# Mutating a minibinder against an AraC-like DNA-binding protein

The target is an AraC-like DNA-binding protein from Bacteroidota.

Target sequence: MKVEFEIVKPDEHSSFRFLYQNKNTCEFVWQYHYHPEYELVCVLYGDGTRHVGNHLSMYQNGDLVLIGSNMPHSGFGLNATDPHEEIVVQIRPEVMKQWISDFPEMKEVALLMERSRHGIKFEGKTKKEVTKMLIGLKNVSAFEKHLGMLKVLHKLGGSEEYVMLNEQPILGELIRKHRSRLQKIFTYVENYYQEDIDIQKVADIANISVPSFCNYFKKMTHITYTEFVNRYRIQKACMLLQQDKTISEVCFECGFNNVTYFNKIFKRIVHKTPSDFRVDK

Starting binder: MTEKEFFIALLRFLISEMREEIERTGNPKVKYLLSKLEMLLEEVQKSKSDEVSSDAFFRFFLIQMAFPNTQ

Co-folded model of the target and the binder:
Amino acid sequence: MKVEFEIVKPDEHSSFRFLYQNKNTCEFVWQYHYHPEYELVCVLYGDGTRHVGNHLSMYQNGDLVLIGSNMPHSGFGLNATDPHEEIVVQIRPEVMKQWISDFPEMKEVALLMERSRHGIKFEGKTKKEVTKMLIGLKNVSAFEKHLGMLKVLHKLGGSEEYVMLNEQPILGELIRKHRSRLQKIFTYVENYYQEDIDIQKVADIANISVPSFCNYFKKMTHITYTEFVNRYRIQKACMLLQQDKTISEVCFECGFNNVTYFNKIFKRIVHKTPSDFRVDK
Amino acid sequence: MTEKEFFIALLRFLISEMREEIERTGNPKVKYLLSKLEMLLEEVQKSKSDEVSSDAFFRFFLIQMAFPNTQ
């Protein structure tokens, strides 16, 4: 499934984006896309398709959906017929954290944001009342929108009138897991590049089998783990060659066991011999 | 999700963390790393290939390891 990244910016003099759209055509279309911002979509008028994470359904006579950070989704006006009106509110995770942290009265909003990783459709009285609140914020100051959004989020957080759109958290959780795995691999390389290459050890750190690690790593980086470590060793060698050290000392200090092999790898990556590199710079 | 799309998501995640750190501390080292990371993101987005080069991934690695907030 092809997904695009959207760059979102806060409104002028605001910490978040509050967008009112009145579309009479199908040309306003965000295909399946994602962004770090939490997104509250309120379709004021119209029918259309709700595509949030892996969930696909229809809405009639408006919609109210909260989409978690980095959750893939399509624009709600996609393939909509006229008329269609919506309010879209997009709030950066760091702003949301500042609104919630150290404020016990915002506990329900914190829980709401965790639930939003599934995508949340609001229904009933909550949908009607929040829609009215959002309409009331269209033409007010940035300060009044700030206060109004805190009230909206608090009301959504206290509501039981919702349905989760996906059984599993989507994309944001996946990205976080992959980032954590990559961080562990990178830290291991930084700390142990001087020692003999041990693919079993790094695979254990990544919490996957050796064959899975080798496939994963080559797919992500387009080189083997051994080649990646050797590239890091050569970058360290370039720095050490500027010191009063012999070529041999640099070789072994970077974790190579053989000066002939070191010279081969160095020339392949740097396109100069170690001696030529030192003389030129 | 393509390899490129996933890599862009990783870059944007780190960008978000660096922006939070800058807002909290004003650390000029993090401002410098952010500028390098934003340049990398732009280069990857402009590439016609759906694949991420090993050079791009290695630059991401170096930037991430230089970032003092690793948690």

All structures and effects described here come from computer predictions of the interface, and none has been measured.

1. The first mutant carries R19K, in helix 1 of the binder, where the arginine has no consistent contact with the target. Predicted affinity is about the same, so the starting binder remains the parent sequence. The lysine finds no steady partner either, and trading one positive side chain for another here probably leaves the interface undisturbed.

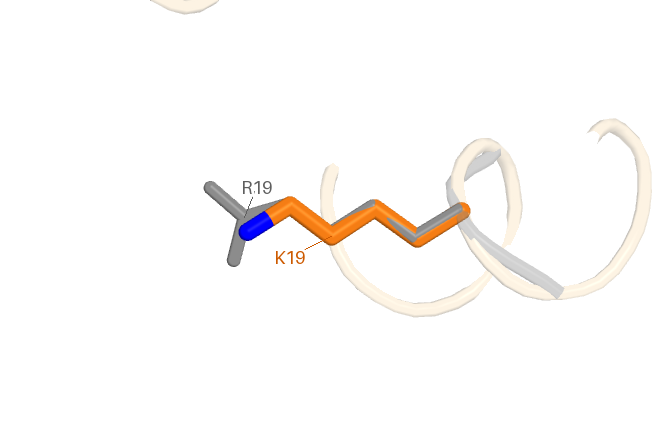
R19K is shown with the old side chain in gray and the new one in orange, and no target residue (blue in close-ups) is near enough to be drawn. In every panel, a dashed line is a polar contact in that particular model; the text goes by what most predictions agree on, which may be fewer bonds.

2. A9Q and R12F change helix 1 together. In the parent sequence, A9 rests against target Y34 and I175, and R12 against target F5. The mutant has higher predicted affinity and becomes the parent sequence. The binder shifts, placing Q9 against target L171 and I175, while F12 only grazes target Y34. Binder S54 gains a hydrogen bond to target R231, and binder Q64 loses one to target Q183. Glutamine's longer reach may help, but this pair cannot show which mutation matters.

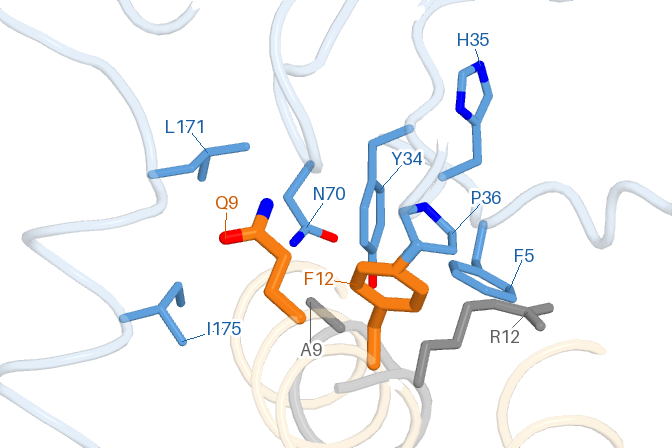
A9Q and R12F are shown with nearby target residues, including F5, Y34, L171 and I175.

3. Next come F58I in helix 3 and Q71T at the binder's tail. F58 lies against target F228, R231 and Y232, whereas Q71 just brushes target Q183. Predicted affinity is far lower, and both mutations are dropped. The mutant cannot be placed reliably on the target, so its contacts are unknown. F58I is the likelier cause, since a short, branched isoleucine would cover less of that aromatic patch than a flat ring does, though Q71T cannot be excluded.

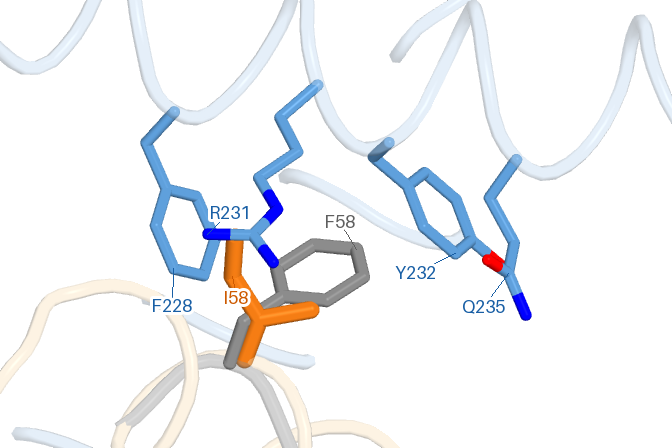
F58I is overlaid on the parent's pose beside target F228, R231, Y232 and Q235.

4. F61V replaces a helix 3 ring that nestles among target F186, F228 and Y232. This single mutation gives much lower predicted affinity, and the parent sequence stays. No trustworthy bound arrangement emerges. Valine is still hydrophobic, but it is probably too small to span these aromatic side chains, and it is also less comfortable in a helix.

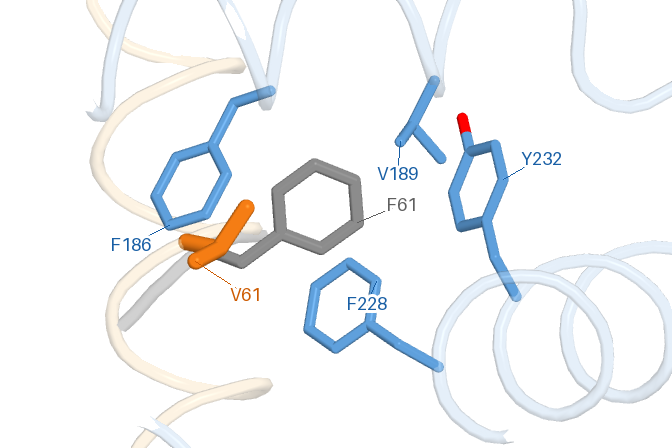
F61V is overlaid on the parent's pose with target F186, V189, F228 and Y232.

5. This mutant combines F13Q in helix 1 with S54L in helix 3. F13 contacts target I175 and R179, while S54 touches target I223 and hydrogen bonds to target R231. Predicted affinity falls sharply, and neither mutation is kept. The binder's placement becomes too uncertain to read. Glutamine gives up a broad nonpolar face and leucine lacks serine's hydroxyl, so either loss, or both, could be responsible.

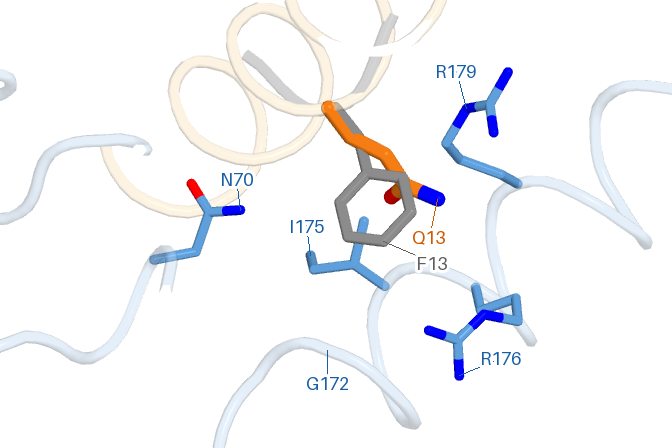
F13Q is overlaid on the parent's pose near target residues including I175, R176 and R179.

6. R19N in helix 1 is paired with P68A in helix 3. Neither original residue keeps a steady hold on the target. Predicted affinity is higher, and both mutations join the parent sequence. In the adjusted pose, N19 meets target Q31, while A68 still has no regular partner. Binder M1 gains contact with target I175, and binder Q9 hydrogen bonds to target Y32 and N54. The new contacts may contribute, and replacing proline with alanine may steady the helix, but the two mutations are not tested separately.

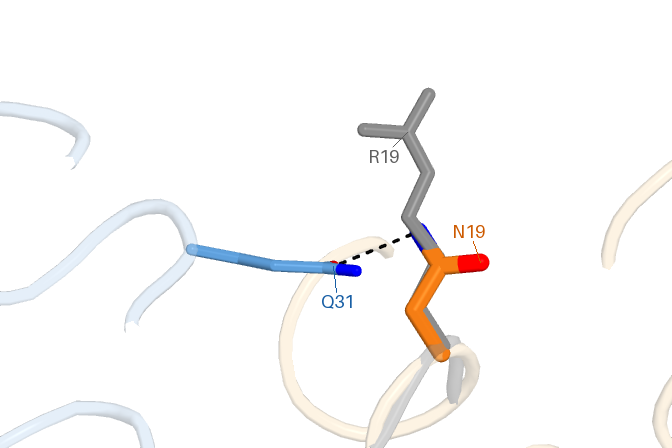
R19N is shown beside target Q31, with the old binder overlaid on the new pose.

7. D55A and F58E both fall in helix 3. D55 forms a salt bridge with target R231, and F58 sits against that arginine and target F228 and Y232. The result is far lower predicted affinity, leaving the parent sequence unchanged. There is no dependable pose to inspect. Alanine cannot make the salt bridge, and glutamate brings a charge to a largely aromatic surface. Both mutants that replace F58 fare badly, which suggests the ring matters, although each carries a second mutation.

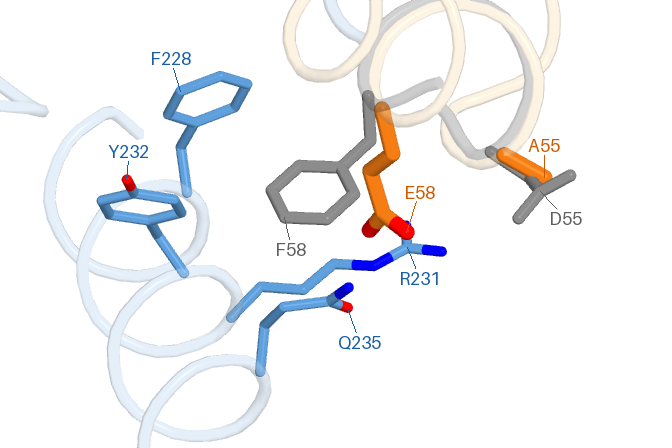
D55A and F58E are overlaid on the parent's pose with target F228, R231, Y232 and Q235.

8. The next pair is L10R in helix 1 and Q64G in helix 3. L10 leans on target R179 and L182, and Q64 on target F186. Predicted affinity is much lower, so the pair is discarded. The prediction does not settle on a credible complex. An arginine at position 10 could be repelled by target R179, while glycine removes a side chain and tends to loosen helices. Their shares of the loss are unknown.

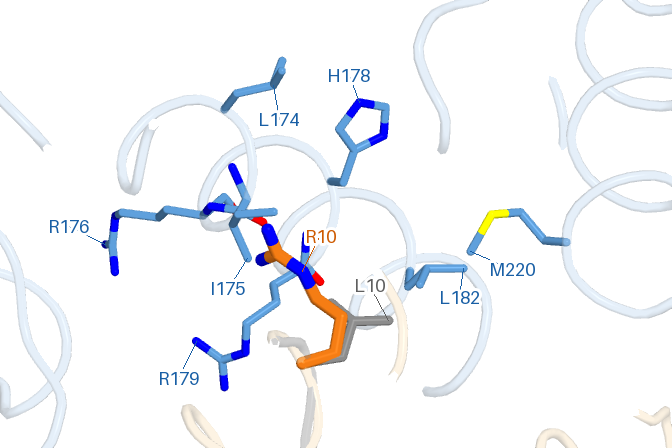
L10R is overlaid on the parent's pose among target residues including H178, R179, L182 and M220.

9. E3K in helix 1 and V52I in the loop before helix 3 alter two neighbors of target H222. E3 touches this histidine and hydrogen bonds to it, and V52 makes a backbone hydrogen bond to it. The mutant's predicted affinity is lower, and it is set aside. I52 preserves the backbone bond, but K3 no longer reaches the histidine and only skims target K219. As the binder moves, its F13 picks up target L171, its M1 leaves target I170, and its Q9 loses the bonds to target Y32 and N54. Reversing the charge near a target lysine is a plausible cause, though V52I may also contribute.

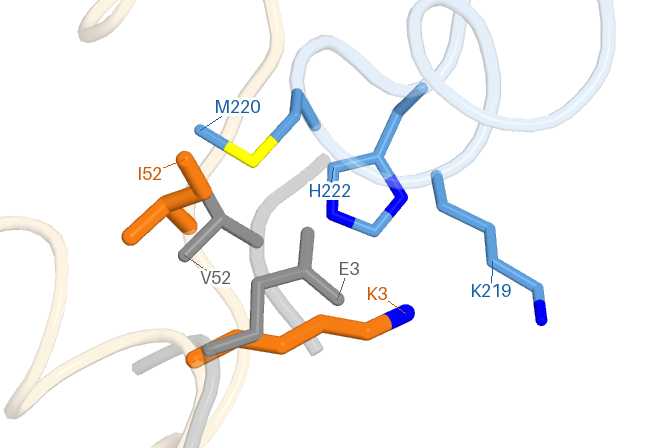
E3K and V52I are shown with target K219, M220 and H222.

10. F12R restores the starting residue at a helix 1 position where the phenylalanine now lies against target Y32 and H51. Predicted affinity drops steeply, so F12 stays. The arginine has no lasting target contact, and the binder repositions. Again its F13 gains target L171, its M1 loses target I170, and its Q9 loses the bonds to target Y32 and N54. The ring probably helps hold helix 1 in place in this background. That hints at a role for R12F in mutant 2, although its contacts there are different.

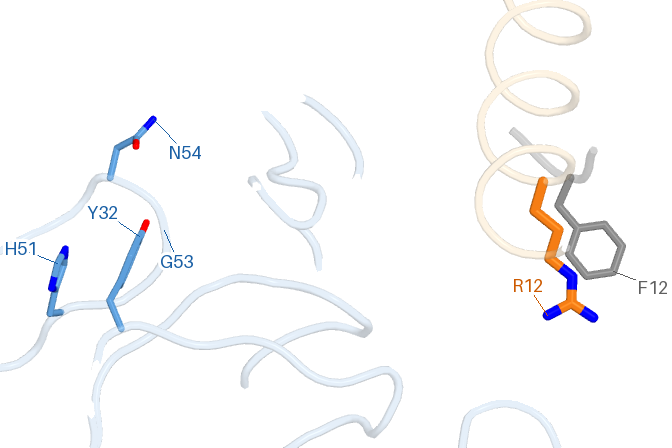
F12R is shown with target Y32, H51, G53 and N54.

11. Q64D changes a helix 3 glutamine that rests on target F186. Predicted affinity comes out higher, making this mutant the parent sequence. D64 keeps that contact and adds a salt bridge to target R179. The pose shifts as well, with binder M1 leaving target I170 and I175 and binder Q9 losing its bond to target Y32. The new charge pair likely outweighs those losses.

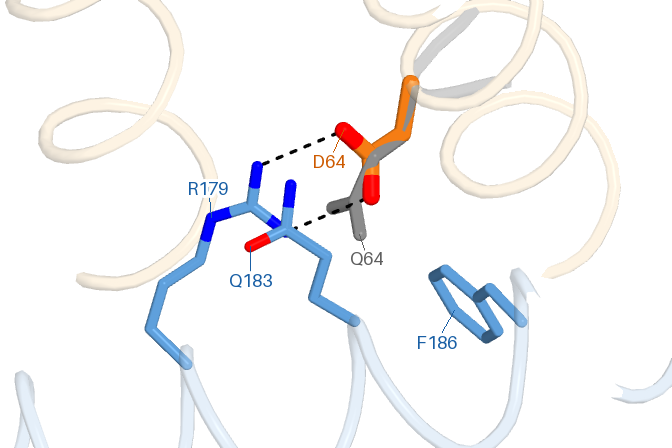
Q64D is shown with target R179, Q183 and F186, with the old binder overlaid on the new pose.

12. One position along helix 3, M65R replaces a methionine that touches target F186 and E190. Predicted affinity is essentially unchanged, and the parent sequence keeps M65. The arginine retains both contacts and adds a hydrogen bond to target T187 and a salt bridge with target E190. These additions do not explain the flat result, though the cost of stripping water from charged groups may offset them.

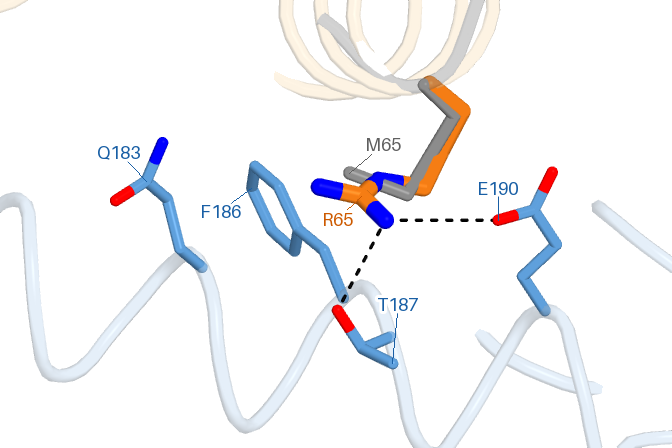
M65R is shown with target Q183, F186, T187 and E190, with the old binder overlaid on the new pose.

13. N69R sits at the end of helix 3, where the asparagine hydrogen bonds to target E190. There is no appreciable change in predicted affinity, and the mutation is not carried forward. R69 forms a salt bridge with the same glutamate. One polar interaction seems to substitute for another of similar value.

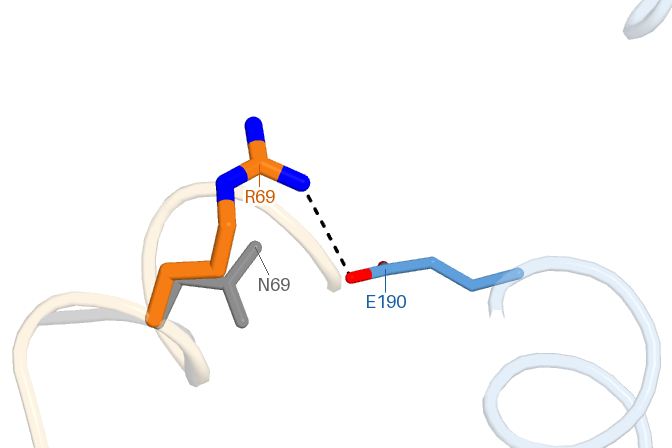
N69R is shown beside target E190, with the old binder overlaid on the new pose.

14. F6P changes a helix 1 residue that fits against target I175, H178 and M220. Predicted affinity is far lower, and F6 is retained. The proline makes only glancing contact with target I175, and binder E3 loses its packing against target H222. Proline removes the large ring and cannot donate a backbone hydrogen bond, so both lost packing and a disturbed helix may be involved.

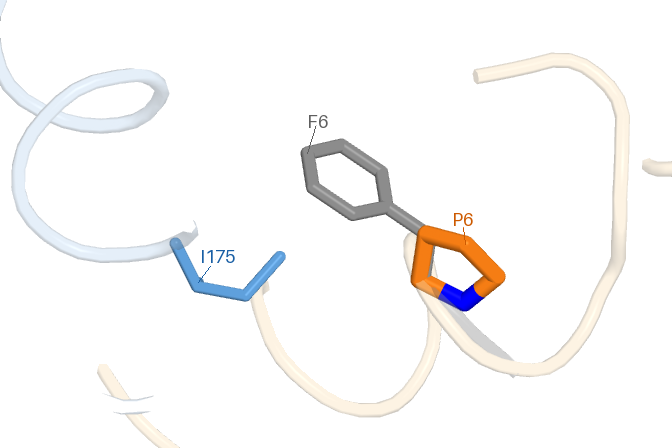
F6P is shown beside target I175, with the old binder overlaid on the new pose.

The best design overall is mutant 11, which carries A9Q, R12F, R19N, Q64D and P68A. Its predicted affinity is far higher than the starting binder's, and its interface is modelled with confidence.

Final binder: MTEKEFFIQLLFFLISEMNEEIERTGNPKVKYLLSKLEMLLEEVQKSKSDEVSSDAFFRFFLIDMAFANTQ

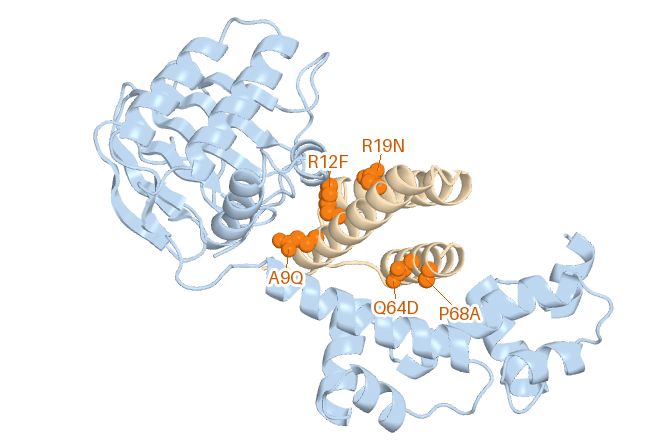
The whole final complex is shown with the target in pale blue, the binder in pale orange and the side chains that differ from the start as orange spheres.

Against this target, the predictions favor large hydrophobic side chains on two binder helices. On helix 1, F6, L10 and F13 cover the target surface around I175, H178, R179 and L182, while binder F12 meets target F5. On helix 3, F57, F58, F60, F61 and L62 cover the region around target F186, F228 and Y232. Single mutations support phenylalanine at positions 6, 12 and 61. The evidence for L10, F13 and F58 comes from paired mutations, and that for F57, F60 and L62 from modelled contacts alone.

Around this core, the predictions favor acidic binder residues: E17 and D64 facing target R179, D55 facing target R231, and E3 beside target H222. Of these, only D64 is tested on its own. Arginine at binder position 65 or 69 pairs with target E190 but brings no predicted gain. The changes to avoid are those that shrink the core rings or put proline at position 6, and probably also those that make the hydrophobic face polar or place positive charge near target R179 or K219.